User: The target is an ASCH domain-containing protein from Chloroflexota: MNPDEDDIQRAWQTYLAALPPDHPHRARPLPAAWSFGDSPEMADELGGLVCAGIKTATCSLMWGYEMGVDPMPQVGDLSLILDGRGRVMALIETVELRQRAYEDVDAVFAAEEGEDDRSLQSWREGHWRYFTRECQTLGRTFTPQAPLLCERFRLVWRAGEV
The starting minibinder is: MGRPPKPVKKLMQEVDKLSPEEQKIAHDYFKQLLEAGDNLKKIEEIVDDFKEKVKGNPEAFEKIGKLYLEMHLAYVARQ

In silico complex, binder last:
Amino acid sequence: MNPDEDDIQRAWQTYLAALPPDHPHRARPLPAAWSFGDSPEMADELGGLVCAGIKTATCSLMWGYEMGVDPMPQVGDLSLILDGRGRVMALIETVELRQRAYEDVDAVFAAEEGEDDRSLQSWREGHWRYFTRECQTLGRTFTPQAPLLCERFRLVWRAGEV
Amino acid sequence: MGRPPKPVKKLMQEVDKLSPEEQKIAHDYFKQLLEAGDNLKKIEEIVDDFKEKVKGNPEAFEKIGKLYLEMHLAYVARQ
Repeated sequence: MNPDEDDIQRAWQTYLAALPPDHPHRARPLPAAWSFGDSPEMADELGGLVCAGIKTATCSLMWGYEMGVDPMPQVGDLSLILDGRGRVMALIETVELRQRAYEDVDAVFAAEEGEDDRSLQSWREGHWRYFTRECQTLGRTFTPQAPLLCERFRLVWRAGEV
Repeated sequence: MGRPPKPVKKLMQEVDKLSPEEQKIAHDYFKQLLEAGDNLKKIEEIVDDFKEKVKGNPEAFEKIGKLYLEMHLAYVARQ
């Protein structure tokens, strides 16, 4: 799946055009654009949960940031969330970052991540499968102690709102 | 689910397209790079070995082998 750069630019300009003239976001650069998960199907599903207000959190392996060239997210970052075709679904703002081991994630965070039935058990099962695949890519063995970056965000705007 | 860094996400997607045997070759290749650290002679040998193992699928080197190498070299340079 490739980002649709024209759609990304149009979505950002559409969002900005609806803001008051002195809104601080007008001074911000084009936000990073990305999708949840590693497949077009996950991007559609998880982005849809964000648009519905159900998904307000996400988590990532810290080891991926250690090995990658991309910077760690920071509180206040804006992100354009892409669907499975690389088109913008939403604008979100990162409001909290916290590092926790996989085994230390609790039921409150699992519910905020909003996936499946929102239970801790379902969260553990789904994330174990996902992070096992990511660890294989990183040359690591996934364990319950694996450090996660736990991120909370707020929905700023849904693309297509008129 | 998370937001892996762009090169990690790209590798996950491209490796998933490979056969199980080629996936193991790709994963072993990166493990060998990690073990080699900044030893350029060992890195070169590991890259040459990977090229030989995937010569029947030259896109594997272009899409996966090079990206793993670039990621490793960038990581080593920051250490």
Where do they meet?

Reply: The binder's N-terminal loop lies among target Gly37, Thr58, Cys59, Ser60 and Tyr130. Its helices cover target Glu66, Met67 and the stretch around Thr137. All structures here are computed, so every effect on binding is a prediction, not a measurement.

User: What does Pro5→Trp do? The proline rests against target Gly64, Tyr65 and Asp70.

Reply: It is predicted to be strongly deleterious. Tryptophan adds target Val69, but the binder's backbone loses hydrogen bonds to target Gly37, Ser60 and Tyr65. The bulky ring probably displaces the loop. The starting design remains the template.

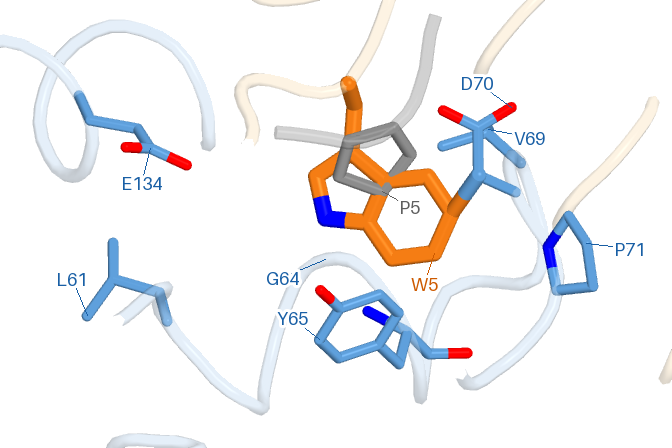
Pro5→Trp near target Tyr65 and Asp70, with the old side chain gray, the new one orange and target residues blue. Each close-up shows one of several predicted models, with close polar atoms joined by dashes; the text follows the consensus of the predictions, so the two can differ.

User: And Tyr68→Glu? The tyrosine touches target Thr137 and hydrogen-bonds to its backbone.

Reply: This is predicted to be strongly deleterious, leaving no reliable binding arrangement. A shorter, charged side chain probably cannot replace the ring's packing or donate its hydrogen bond.

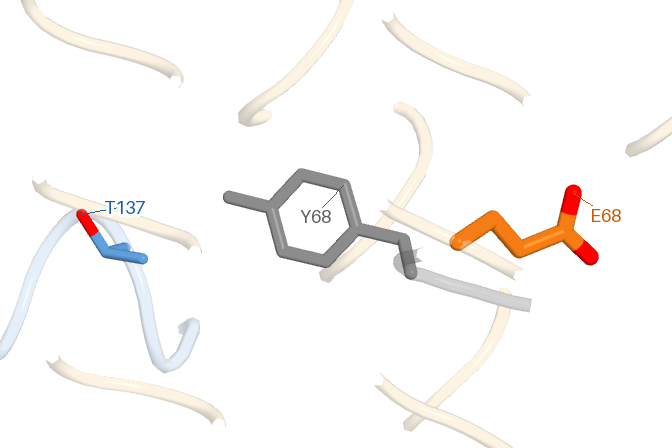
Tyr68→Glu near target Thr137, overlaid on the template's pose.

User: What about Pro4→Ile, where proline only grazes target Tyr130 and Glu134?

Reply: The substitution is predicted to be beneficial, and this variant becomes the template. Isoleucine sits against both residues and target Asp38, while binder Gly2 gains backbone hydrogen bonds to target Thr58 and Tyr130. Fuller nonpolar packing seems to outweigh binder Arg3's lost salt bridge.

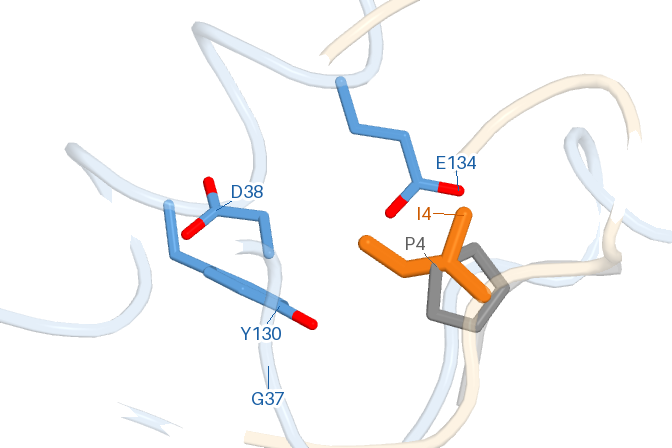
Pro4→Ile beside target Asp38, Tyr130 and Glu134.

User: Leu33 makes no lasting target contact. Does Leu33→Ile matter?

Reply: It is predicted to be beneficial and joins the template. Isoleucine also stays off the target, while contacts shift elsewhere, with binder Phe30 moving from target Met67 to Thr137. The helix may settle differently, but the contacts give no clear explanation.

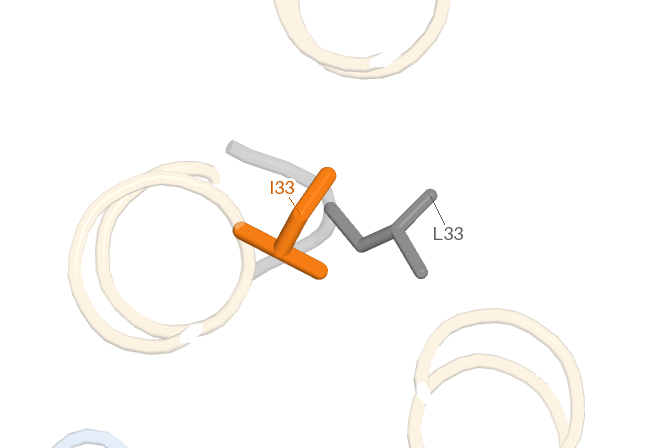
Leu33→Ile, with no target residue close enough to show.

User: How does Leu11→Ile fare? The leucine leans on target Thr137.

Reply: The swap is predicted to be neutral, so leucine stays. Isoleucine keeps the contact, as suits a similarly sized hydrophobic residue.

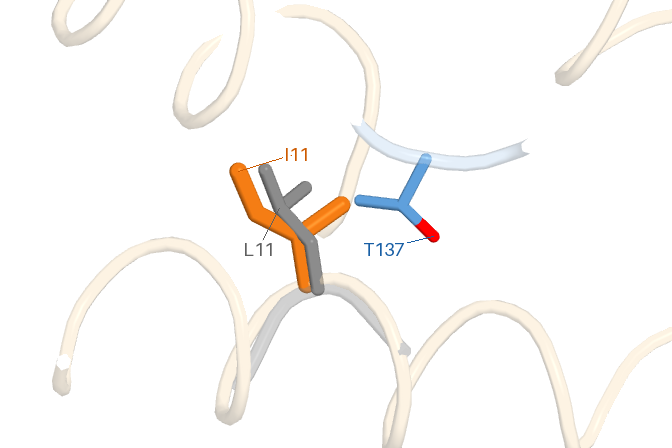
Leu11→Ile beside target Thr137.

User: And Leu11→Lys, at that same contact?

Reply: Lysine is predicted to be deleterious. It hardly reaches target Thr137, and binder Gly2 loses its bond to target Thr58. This spot apparently favors branched hydrocarbon over a flexible, charged chain.

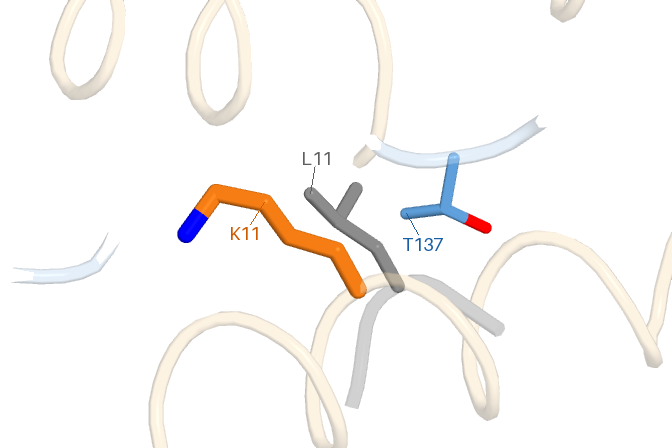
Leu11→Lys beside target Thr137.

User: What about Leu34→Tyr/Leu67→Pro? Binder Leu34 touches target Gly139 and Arg140, while binder Leu67 has no stable target contact.

Reply: The pair is predicted to be beneficial, and both enter the template. Tyrosine keeps those contacts, reaches target Met67 and hydrogen-bonds to Arg140. Proline stays off the target. The ring may be responsible, but this variant cannot separate the substitutions.

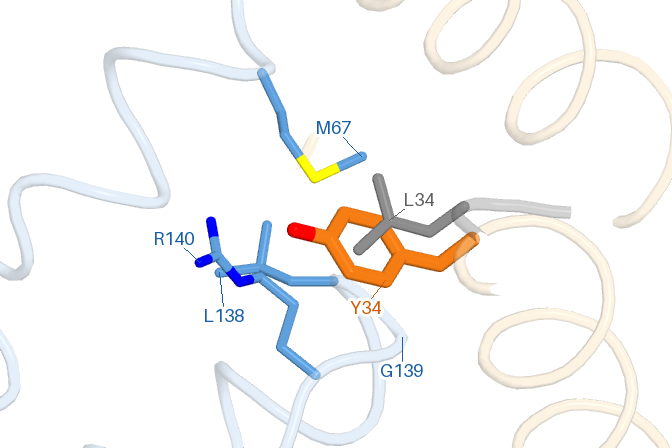
Leu34→Tyr among target Met67, Gly139 and Arg140.

User: What happens with Tyr34→Phe, given that hydrogen bond to target Arg140?

Reply: The change is predicted to be neutral, and tyrosine stays. Phenylalanine loses the bond but still meets target Met67, Gly139 and Arg140, suggesting the hydroxyl is dispensable.

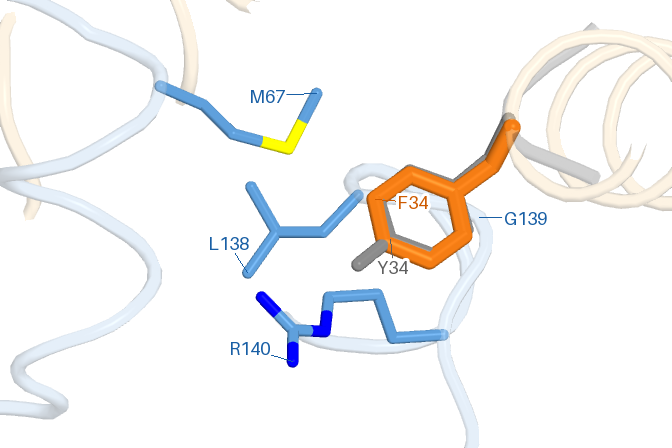
Tyr34→Phe among target Met67, Gly139 and Arg140.

User: And Tyr34→Leu, replacing the ring that touches those three residues?

Reply: Reverting is predicted to be deleterious. Leucine retains target Gly139 and Arg140 but loses Met67 and the hydrogen bond. Binder Pro67 is still present, so tyrosine itself contributes, probably by spanning this patch.

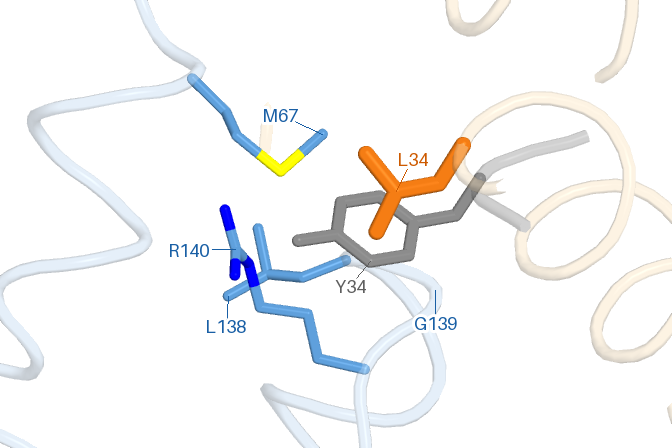
Tyr34→Leu near target Met67, Gly139 and Arg140.

User: What does Gly2→Ala do? The glycine's backbone hydrogen-bonds to target Gly37, Thr58, Cys59 and Tyr130.

Reply: It is predicted to be deleterious. Alanine presses against target Tyr130 and Phe131, and of those bonds keeps only the one to Gly37. Even a methyl group seems to crowd this spot.

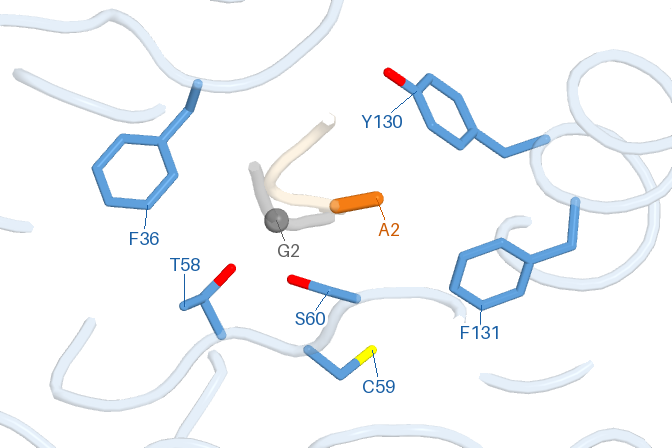
Gly2→Ala among target Thr58, Cys59, Tyr130 and Phe131.

User: What about Arg3→Phe/Lys9→Arg? Arg3 touches target Trp34 and bonds through its backbone to Ser60. Lys9 hydrogen-bonds to target Ser35 and Gly37.

Reply: The combination is predicted to be neutral, leaving the template unchanged. Phenylalanine adds target Tyr65 and Asp70. Arginine keeps the bonds to the target backbone but loses one to Ser35's side chain, and binder Gly2 releases target Gly37. Gains and losses may cancel.

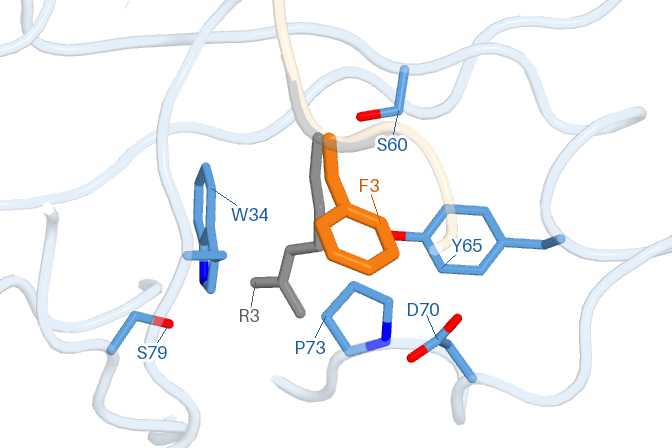
Arg3→Phe near target Trp34, Tyr65 and Asp70.

User: And Ile4→Pro, where isoleucine now contacts target Asp38, Tyr130 and Glu134?

Reply: Restoring proline is predicted to be deleterious. Of those contacts only Tyr130 remains, and binder Gly2 loses its bond to that residue. Proline probably fills the space less well.

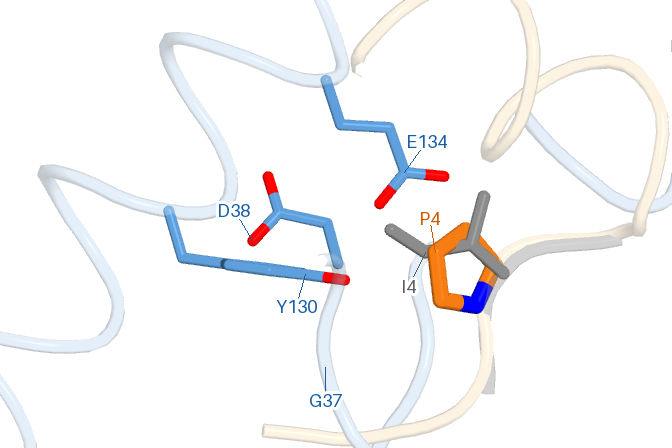
Ile4→Pro near target Asp38, Tyr130 and Glu134.

User: How does Gly2→Ser/Tyr75→Val fare? Gly2 makes its backbone bonds, and Tyr75 lies against target Glu66 and Met67.

Reply: This pair is predicted to be deleterious. Serine preserves the bonds and touches target Thr58, Cys59 and Ser60, while valine loses Glu66. Crowding at position 2, reduced packing at 75, or both could be responsible.

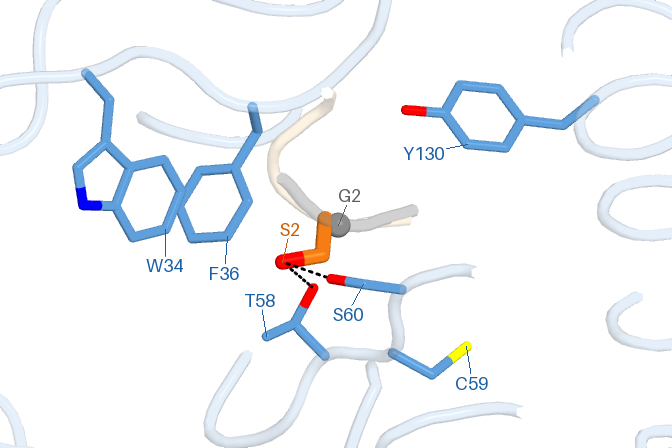
Gly2→Ser among target Thr58, Cys59 and Ser60.

User: What about Ile4→Gln, again beside target Asp38, Tyr130 and Glu134?

Reply: Glutamine is predicted to be deleterious. It touches and hydrogen-bonds to Tyr130 and Glu134 but loses Asp38. The new bonds may not repay the cost of taking an amide out of water.

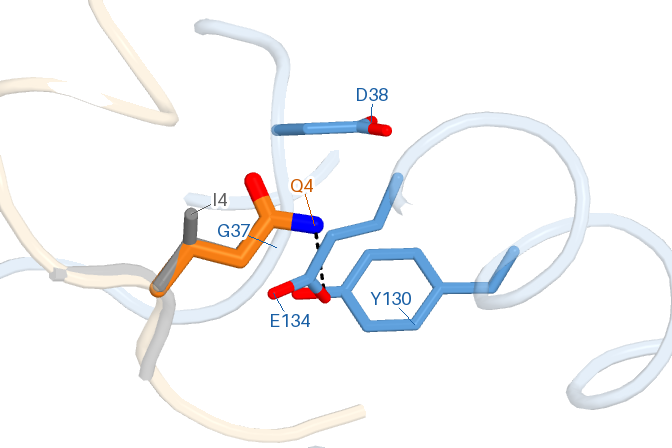
Ile4→Gln near target Asp38, Tyr130 and Glu134.

User: And Met12→His? The methionine reaches target Asp38, Arg133, Glu134 and Thr137.

Reply: It is predicted to be neutral, so methionine stays. Histidine keeps only Asp38, while binder Val8 picks up target Thr137. That may compensate, or methionine's contacts may contribute little.

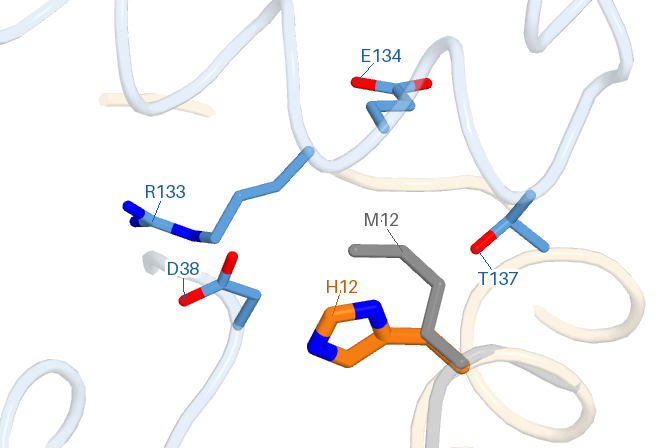
Met12→His near target Asp38, Arg133, Glu134 and Thr137.

User: What does Met71→Leu do to the contact with target Met67?

Reply: The substitution is predicted to be neutral and is not kept. Leucine maintains the contact, so either hydrophobic side chain appears adequate.

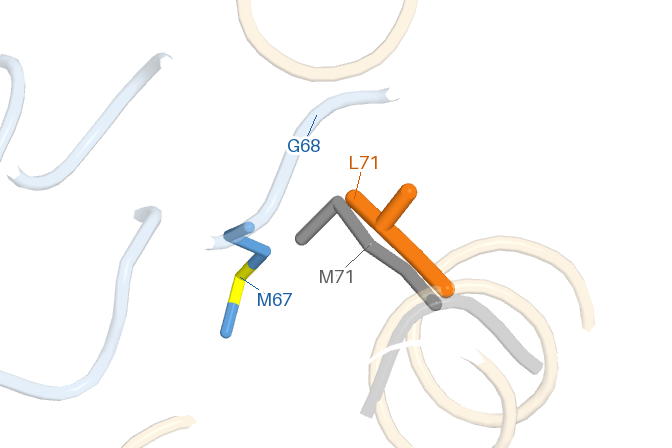
Met71→Leu beside target Met67.

User: And Tyr34→Trp, where tyrosine covers target Met67, Gly139 and Arg140?

Reply: Tryptophan is predicted to be neutral, and the template stands. It covers the same residues without the hydrogen bond, again suggesting that aromatic packing is what counts.

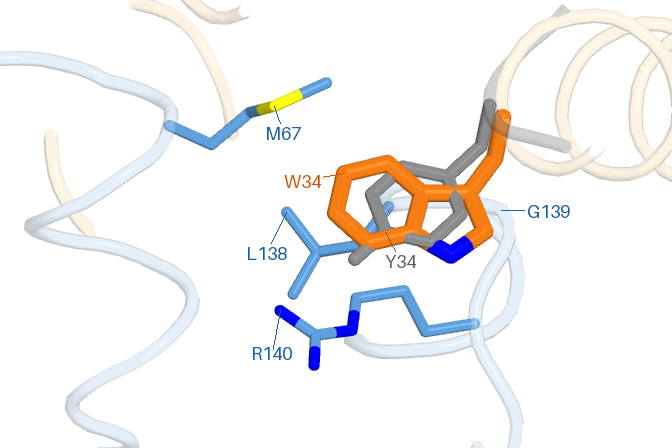
Tyr34→Trp among target Met67, Gly139 and Arg140.

User: Which design is best overall?

Reply: The template carrying Pro4→Ile/Leu33→Ile/Leu34→Tyr/Leu67→Pro is predicted to bind far better than the starting design, with a confidently modeled interface.

Its sequence is: MGRIPKPVKKLMQEVDKLSPEEQKIAHDYFKQIYEAGDNLKKIEEIVDDFKEKVKGNPEAFEKIGKPYLEMHLAYVARQ

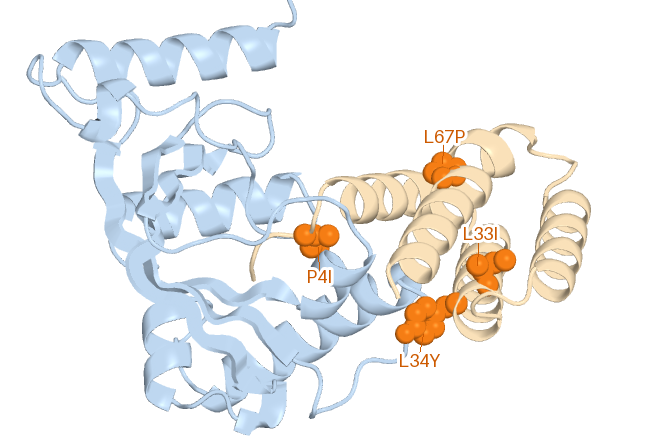
The final complex, with the target pale blue, the binder pale orange and the changed side chains as orange spheres.

User: What does this target want from a binder?

Reply: The predictions favor a closely fitted N-terminal loop. That means glycine at binder position 2, bonding to target Gly37, Thr58, Cys59 and Tyr130, isoleucine at 4 against target Tyr130 and Glu134, and proline at 5 beside target Tyr65.

On the helices, they favor leucine or isoleucine at 11 against target Thr137, an aromatic ring at 34 spanning target Met67 to Arg140, and tyrosine at 68, which in the final design touches target Met67 and Leu138. Isoleucine at 33 seems to help indirectly, while Pro67's own contribution is unknown. Position 12 tolerates histidine, and 71 leucine.

They disfavor alanine at 2, proline or glutamine at 4, tryptophan at 5, leucine at 34, and the charged lysine at 11 or glutamate at 68. Extra side-chain hydrogen bonds appear to matter less than nonpolar packing that leaves the loop's backbone bonds intact.